# Nanobody mutations against a bacterial metal-binding protein

The target is a bacterial metal-binding protein, possibly one domain of it: MHTCSHAVVGCMDFRIQKTVENLLEHLNIHQGTYDRVTCAGGAANVDQLKTHLGLSKKLHDSHTAVLSVHEDCGAGAKKEDLLKAAETARSLGFDPKLFYIKLDGTWEEVKAD

The starting nanobody, numbered sequentially along its chain, is: QVQLQESGGGLVQAGGSLRLSCAASGIIFSKTIVAWYRQTPGKQRERIAIIRLGGTIRYVDSVKGRFTISRDDAKNTMYLQMNSLIPEDTAVYYCNLAYNTPSGSEHFWGRGTQVTVSS

Predicted structure:
């Protein structure tokens, strides 16, 4: 049985990948402990989010979803889309952690209250 | 308390060079994102150069090839080498640090240093 604790879902955009790696380090989420999903729009891509969180739960028993969208997204993702992404993640049994990624290498945590 | 102090500004002839410095205290400098901004009267501040975490450097087109951003973590100092200056480079230059925490990022600003390029 192989398992991981986290699923990480974000955009495929080449400008943000190192920033996401830095975020995971700040969250103490280490290599070998998460499934990684990148797609256009990141966590705002509802179909990809549902498919892959479902698989991550089913195959790897993951429980925490790190969900992001980013500034200047070519697929039109907005910070507010993270609220729906959180609802989707919860419906699949995940505890969502939400982040808005900026192109300067910084991020903002979004609260899903 | 985080403090930033710019130096090296002044008056220079077109075609000349200046080197700006920004010394930081009160922060773990090696964990910051460093950037230079400039502002002309009546316009918004513009980020002109940045070093991201991991070392990736970006410039706006108007300064590429003429300006070089750098950092010296042992001295808690970042620099902007400005070559081939033109009158359009006249502005107040600000250093900026961003520090990431799990919940978000904080930005810290210097007071600015004037650069004036005469024709």
């Amino acid at each position: 049985m192989h398992t991981c604790s986290h699923a990480v879902v974000g955009c495929m955009d080449f400008r943000i990948q190192k920033t996401v790696e830095n975020l995971l380090e700040h969250l103490n989420i280490h290599q070998g402990t998460y499934d990684r999903v990148t797609c256009a729009g990141g966590a705002a891509n509802v179909d990809q989010l549902k498919t892959h969180l479902g698989l991550s739960k089913k195959l790897h028993d993951s429980h925490t979803a790190v969900l992001s969208v980013h500034e200047d997204c070519g697929a039109g993702a907005k910070k507010e889309d993270l609220l729906k992404a959180a609802e989707t993640a919860r419906s699949l049994g995940f505890d969502p952690k939400l982040f808005y990624i900026k192109l300067d290498g910084t991020w903002e945590e979004v609260k899903a209250d | 308390q985080v403090q930033l102090q710019e130096s090296g500004g002044g008056l220079v002839q077109a075609g000349g060079s200046l080197r700006l410095s920004c010394a930081a205290s009160g922060i773990i400098f090696s964990k910051t994102i460093v950037a230079w901004y400039r502002q002309t009267p009546g316009k918004q501040r513009e980020r002109i150069a940045i070093i991201r975490l991991g070392g990736t450097i970006r410039y706006v087109d108007s300064v590429k090839g003429r300006f070089t951003i750098s950092r010296d973590d042992a001295k808690n100092t970042m620099y902007l080498q400005m070559n081939s200056l033109i009158p359009e480079d006249t502005a107040v230059y600000y250093c900026n640090l961003a520090y990431n925490t799990p919940s978000g990022s904080e930005h810290f600003w210097g007071r600015g240093t004037q650069v004036t390029v005469s024709s």

Nothing here is measured in a lab, and every structure and outcome is a computed prediction.

## The CDR3 loop

What does S103K do, trading the nanobody's small Ser103 for a long, positively charged lysine? The starting design is the baseline, and it has no reliable position on the target, so the serine has no known partners. The mutation comes out level in the prediction and is not kept. The complex remains uncertain, giving no sign that the charge finds a use.

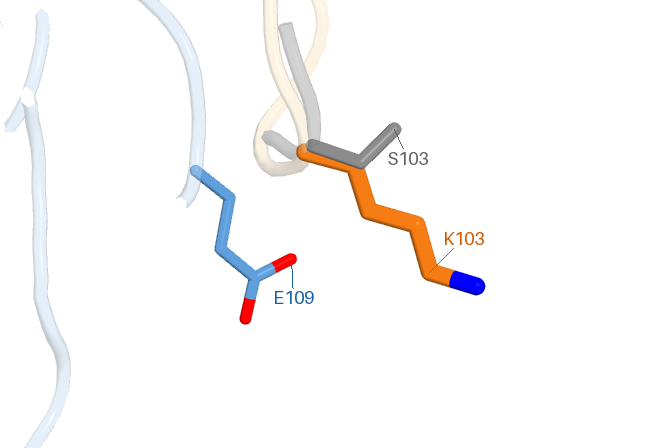
Close-up of S103K near target Glu109, with the old side chain in gray, the new one in orange and target residues in blue. Here and below, any dashes link polar atoms that lie close in one sampled model; the text counts only contacts that most of the models share.

How does P102I fare, replacing Pro102, whose contacts are also unknown, with a branched hydrocarbon? It is computed to be unfavorable. There is still no dependable complex to inspect, but proline's ring restricts the backbone, and losing it may loosen CDR3.

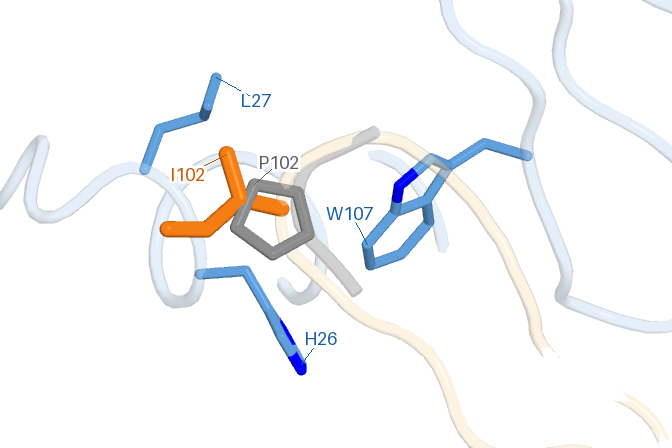
P102I with target His26, Leu27 and Trp107.

What about G104S, which adds a small polar side chain at Gly104, another residue without assigned partners? The variant is less likely to bind, by the model. Its placement stays unresolved, so contacts offer no explanation. Glycine can adopt backbone angles that other residues resist, which might matter here.

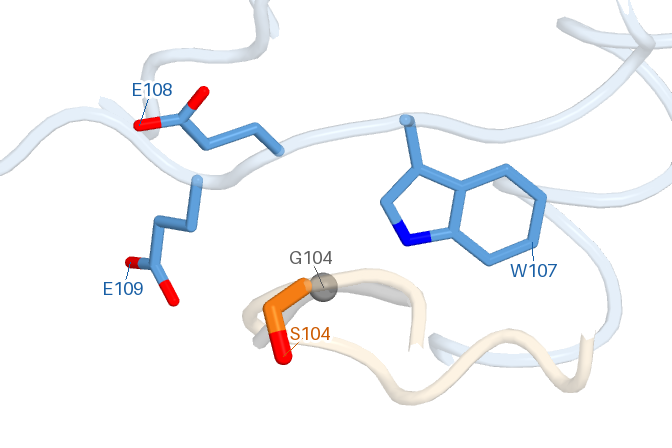
G104S with target Trp107, Glu108 and Glu109.

Does the methyl group of Thr101, whose surroundings are equally uncertain, make a difference? T101S removes it while keeping the hydroxyl, and comes out behind in the prediction. No trustworthy complex emerges. Threonine's branch favors an extended backbone, so serine may leave the loop less ordered.

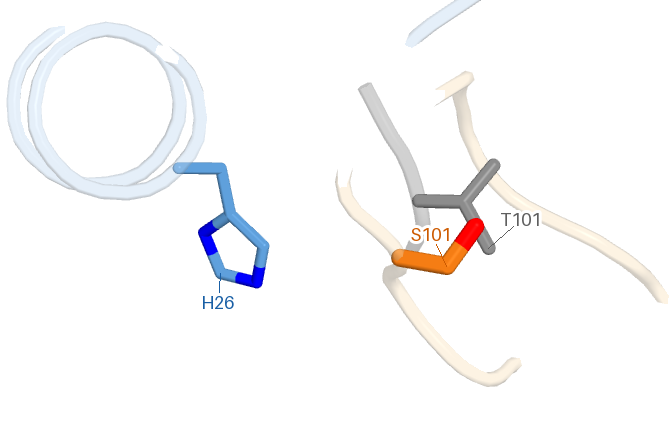
T101S with target His26.

## CDR2 and CDR1

What happens in CDR2 when R52L exchanges Arg52, with no defined contacts, for a shorter, uncharged leucine? This step is predicted to improve binding and becomes the baseline. The nanobody now has a credible position, with Leu52 resting against Asp104 in a target loop. An aspartate might seem a natural partner for arginine, but a compact nonpolar side chain apparently fits this spot better.

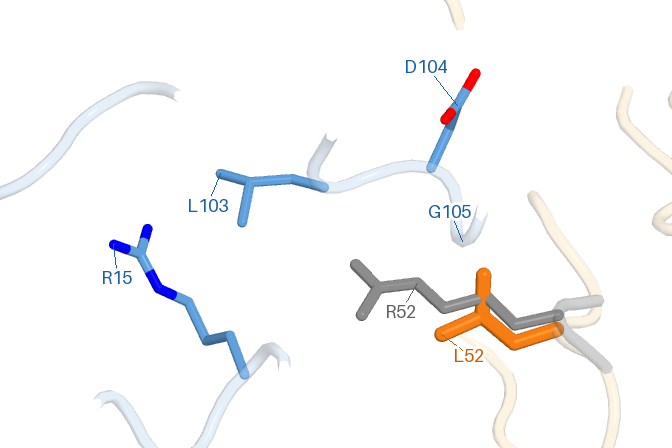
R52L with target Arg15, Leu103, Asp104 and Gly105.

Next door, the nanobody's Leu53 only grazes Lys18 and Asn22 on a target helix. How does L53Y, which brings in an aromatic ring, compare? It comes out far ahead in the prediction and joins R52L in the baseline. Tyr53 lies against target Asn22, and the nanobody's Arg58 gains contact with target Arg15. Fuller contact with the helix may help seat the whole of CDR2.

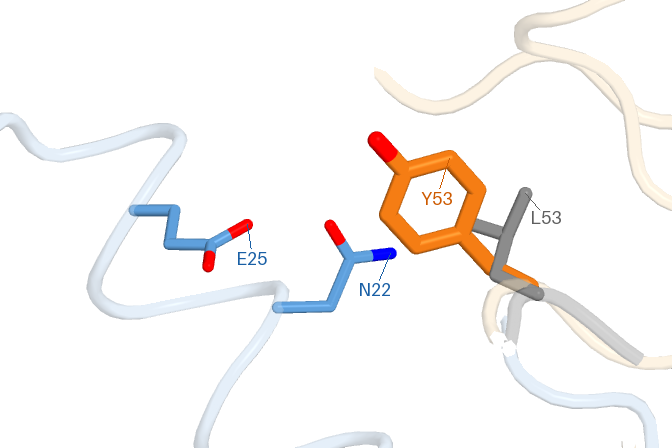
L53Y with target Asn22 and Glu25.

In CDR1, Ile33 sits against Gly105 in a target strand. What follows when I33V shortens it by one carbon? The variant is much less likely to bind, by the model, and no longer has a reliable position on the target. Glycine has no side chain to meet the binder halfway, so isoleucine's extra reach may be needed to close the gap.

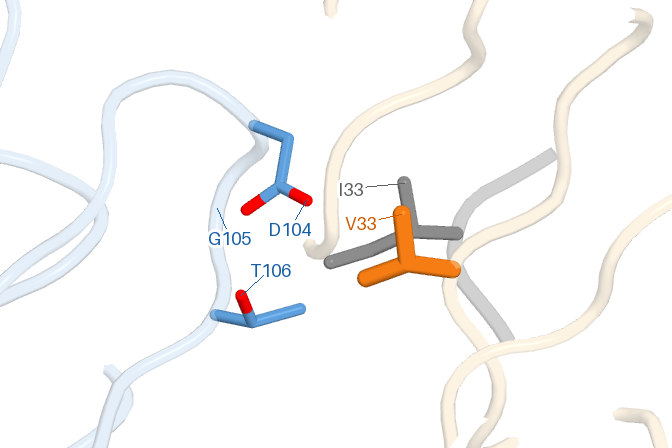
I33V with target Asp104, Gly105 and Thr106.

The nanobody's Tyr53 leans on target Asn22, so what does Y53I do by swapping its ring for a branched aliphatic group? The mutation is computed to be about neutral, and the baseline keeps tyrosine. Ile53 also lies against Asn22, suggesting that close contact matters more than aromaticity. Leucine, though isoleucine's isomer, only grazes that residue, so shape probably counts as well as greasiness.

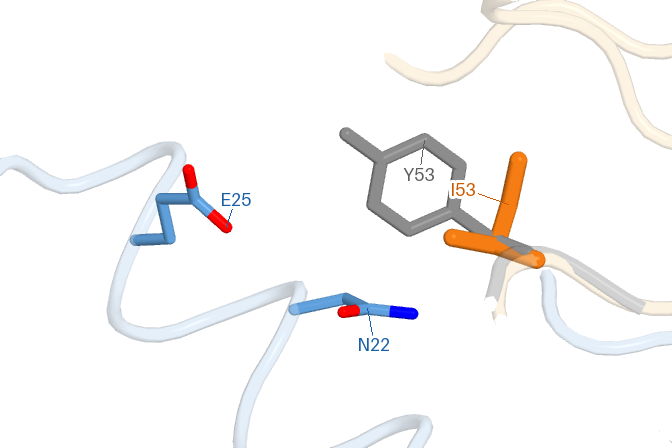
Y53I with target Asn22 and Glu25.

## Between CDR3 and CDR2

In the baseline, the nanobody's Gly104 just brushes Trp107 and Glu108 on the target strand. How does G104Y, placing a large ring there, turn out? It is predicted to impair binding severely, and the complex becomes uncertain. Together with the earlier serine result, this suggests that the loop needs glycine's flexibility or has little room for a side chain.

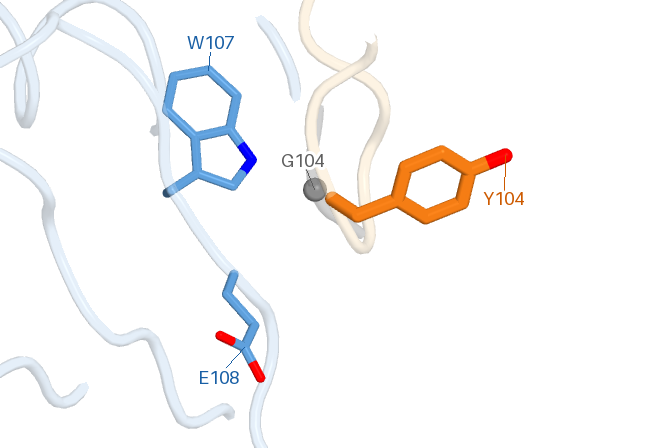
G104Y with target Trp107 and Glu108.

The nanobody's Leu52 rests on target Asp104. What if L52Q offers that aspartate a polar amide? The step is computed to be strongly unfavorable, leaving no dependable placement. Glutamine could donate a hydrogen bond, yet like arginine it trails leucine. Both are flexible and costly to strip of water, which may make them poor fillers for this space.

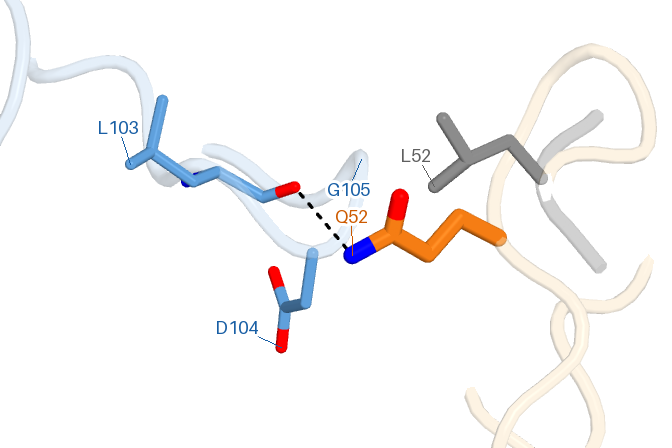
L52Q with target Leu103, Asp104 and Gly105.

Tyr53 of the nanobody contacts target Asn22, with acidic Glu25 about a helical turn away. What does a positive charge bring in Y53R? The variant falls far behind in the prediction. Arg53 makes only glancing contact with target Lys18 and Asn22, much as leucine does. Loss of the close fit is the likely cause, and repulsion from Lys18 could add to it.

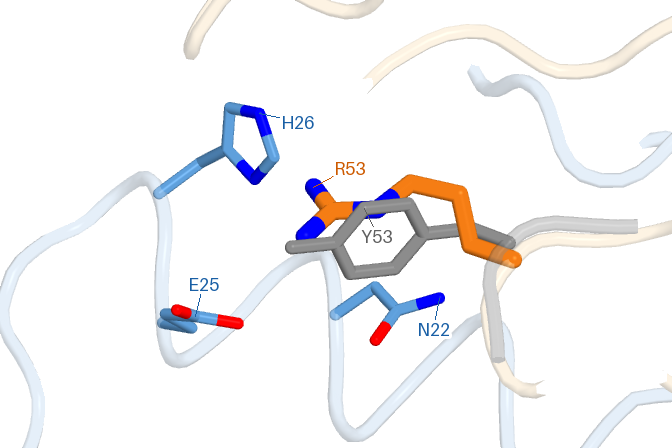
Y53R with target Asn22, Glu25 and His26.

How does G104W compare, putting the largest side chain where the nanobody's Gly104 lightly touches target Trp107 and Glu108? By the model, it is far less likely to bind, and no credible complex remains. Serine, tyrosine and tryptophan all trail glycine, so light contact here probably does not signal a pocket waiting to be filled.

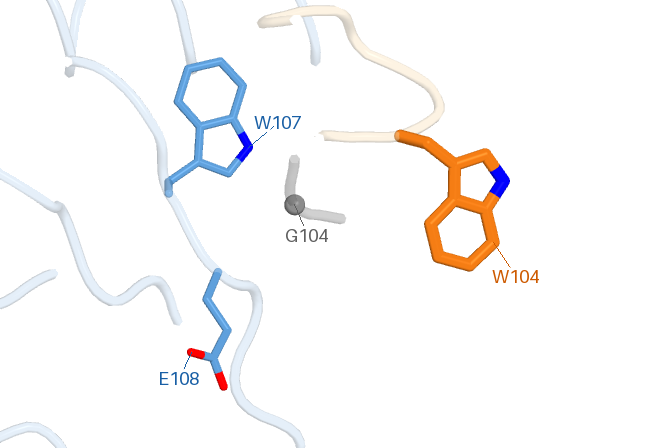
G104W, laid onto the earlier design's pose, with target Trp107 and Glu108.

The nanobody's Pro102 accepts a hydrogen bond from target Trp107 through its backbone. What comes of P102M, with its long, flexible side chain? It is predicted to impair binding greatly. Met102 reaches target Leu27, while new hydrogen bonds join the backbone of the nanobody's Tyr53 to target Asn22, and its Asn100 to the backbone of target Trp107.

However, the nanobody's Leu52 loses contact with target Asp104, and its Asn100 no longer nestles against target His26. As with isoleucine, removing proline may alter the loop's shape, and the new contacts apparently cannot compensate for the shifted fit.

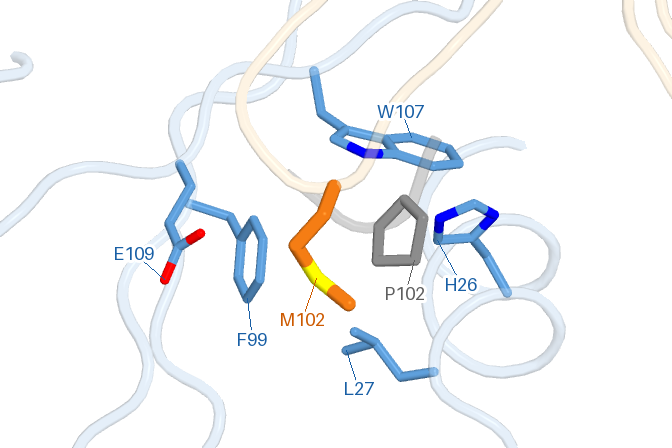
P102M with target His26, Leu27, Phe99, Trp107 and Glu109.

What does L52V do, keeping the nanobody's residue 52 nonpolar but shortening it where it meets target Asp104? It comes out behind in the prediction, though by less than glutamine. Val52 still touches Asp104, but the framework's Arg47 no longer does. The nanobody's Arg58 also loses both its packing against target Arg15 and its hydrogen bond to that residue's backbone. Leucine's length may set the spacing that lets these neighbors engage.

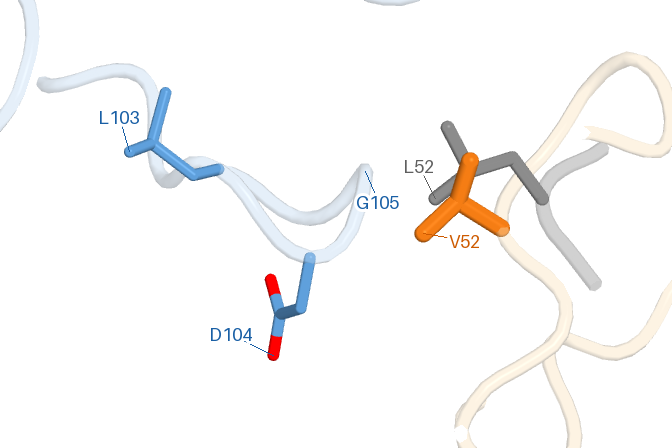
L52V with target Leu103, Asp104 and Gly105.

## Along the target strand and its adjoining loop

The nanobody's Ser105 lies against target Thr106. How does S105T, which adds one methyl group, affect that pairing? It is computed to be highly unfavorable, and the nanobody's placement becomes unreliable. The hydroxyl is still present, so the added branch is the likely trouble, either crowding the strand or straining CDR3.

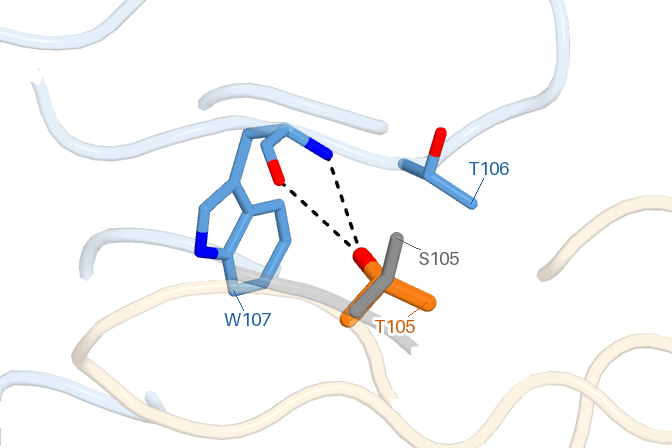
S105T with target Thr106 and Trp107.

The nanobody's Asn100 touches target His26, Thr106 and Trp107. It also hydrogen-bonds to His26 through its own backbone and to the backbone of target Gly105 through its side chain. What happens with N100L, similar in size but nonpolar? The variant lands far behind in the prediction, without a dependable complex. Leucine's side chain cannot form hydrogen bonds, so it probably breaks a polar anchor at the point where CDR3 spans helix and strand.

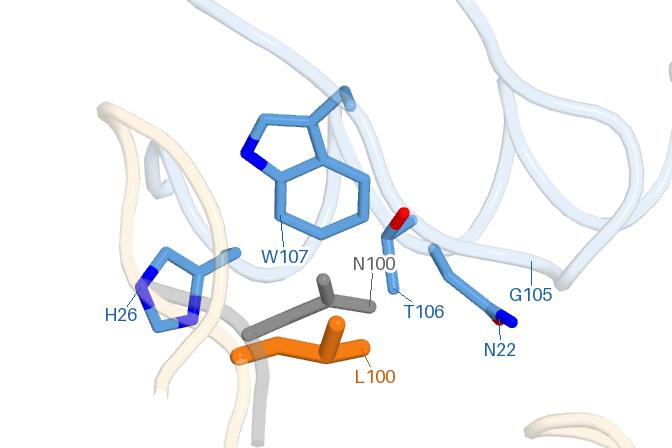
N100L with target Asn22, His26, Gly105, Thr106 and Trp107.

What does S105A do, removing the hydroxyl from the nanobody's Ser105 where it meets target Thr106? The mutation is computed to be favorable and enters the baseline alongside R52L and L53Y. Ala105 keeps the contact with Thr106, and over in CDR2, Tyr53 gains a hydrogen bond to target Glu25. With alanine ahead of serine and threonine far behind, this position seems to suit a very small side chain that lets the surfaces settle together.

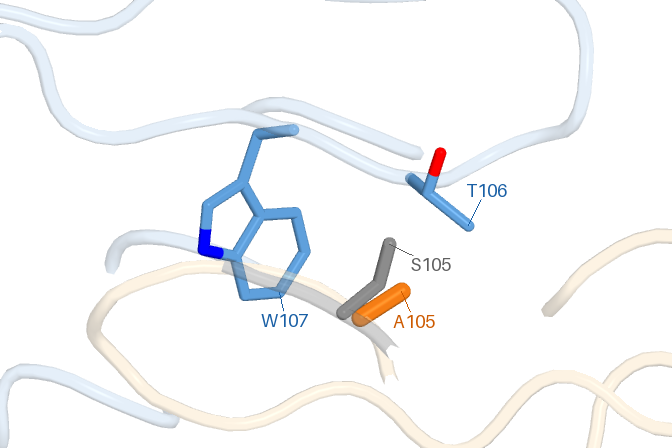
S105A with target Thr106 and Trp107.

The nanobody's Thr101 uses its backbone to hydrogen-bond with target Trp107. How does T101Y, changing the side chain to an aromatic one, fare? It is much less likely to bind, by the model, and yields no reliable complex. Both the smaller serine and the larger tyrosine trail threonine, so its compact, branched shape may hold the backbone where that bond can form.

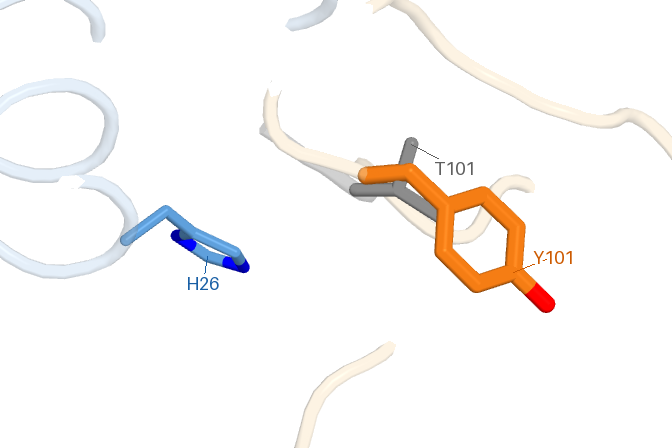
T101Y with target His26.

Ile50, at the start of CDR2, also presses against target Asp104. What does the longer, unbranched side chain of I50M do there? This step is predicted to impair binding substantially. Met50 still touches Asp104, the nanobody's His107 gains a hydrogen bond to it, and the backbone of its Tyr53 bonds to target Asn22.

Meanwhile, the nanobody's Leu52 moves from target Asp104 to Lys18, its Tyr53 loses the hydrogen bond to target Glu25, and its Arg58 loses one to the backbone of target Leu103. Methionine appears to preserve the local contact while displacing the rest of CDR2.

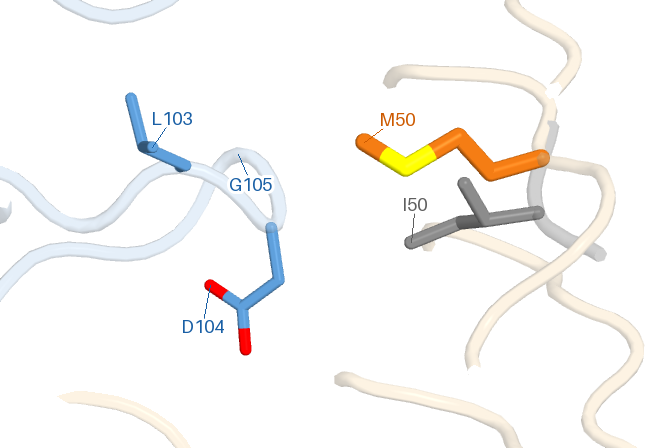
I50M with target Leu103, Asp104 and Gly105.

## The whole interface

The best design carries R52L + L53Y + S105A. It comes out far ahead of the starting nanobody in the prediction, although its modelled interface is only moderately certain.

Its sequence is: QVQLQESGGGLVQAGGSLRLSCAASGIIFSKTIVAWYRQTPGKQRERIAIILYGGTIRYVDSVKGRFTISRDDAKNTMYLQMNSLIPEDTAVYYCNLAYNTPSGAEHFWGRGTQVTVSS

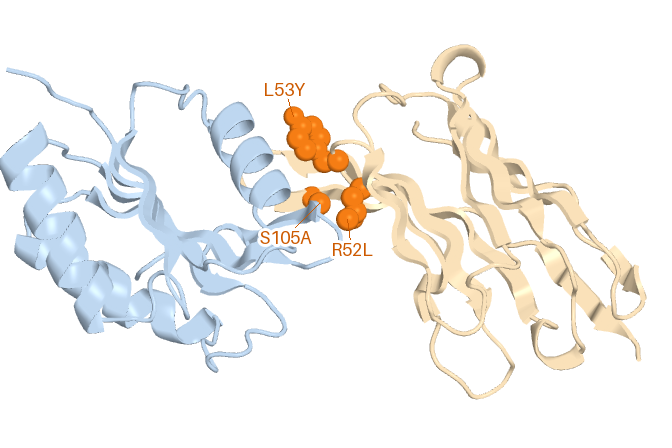
The whole final complex, with the target in pale blue, the nanobody in pale orange and the side chains that differ from the start as orange spheres.

Around target Asp104 and Gly105, the predictions favor nonpolar side chains of closely matched shape: the nanobody's Ile33, Ile50 and Leu52. Its Arg47 and Arg58 add contacts with target Asp104 and the Leu103 backbone, though neither is tested by mutation. On the helix, position 53 is best served by a side chain that fits closely against target Asn22. Tyrosine and isoleucine both do, and in the final design tyrosine also reaches target Lys18 and hydrogen-bonds to Glu25.

In CDR3, the predictions favor a polar Asn100 linking helix and strand, Thr101 and Pro102 presenting their backbones to target Trp107, glycine at 104 and a small alanine against target Thr106. The nanobody's Ser103 bonds backbone to backbone with target Glu109, and lysine there makes no clear difference in the starting design.

The changes to avoid, by the model, are shortening nanobody residue 33 or 52, placing glutamine or arginine at 52, leucine or arginine at 53, or methionine at 50, replacing Asn100, Thr101 or Pro102, and adding bulk at 104 or 105.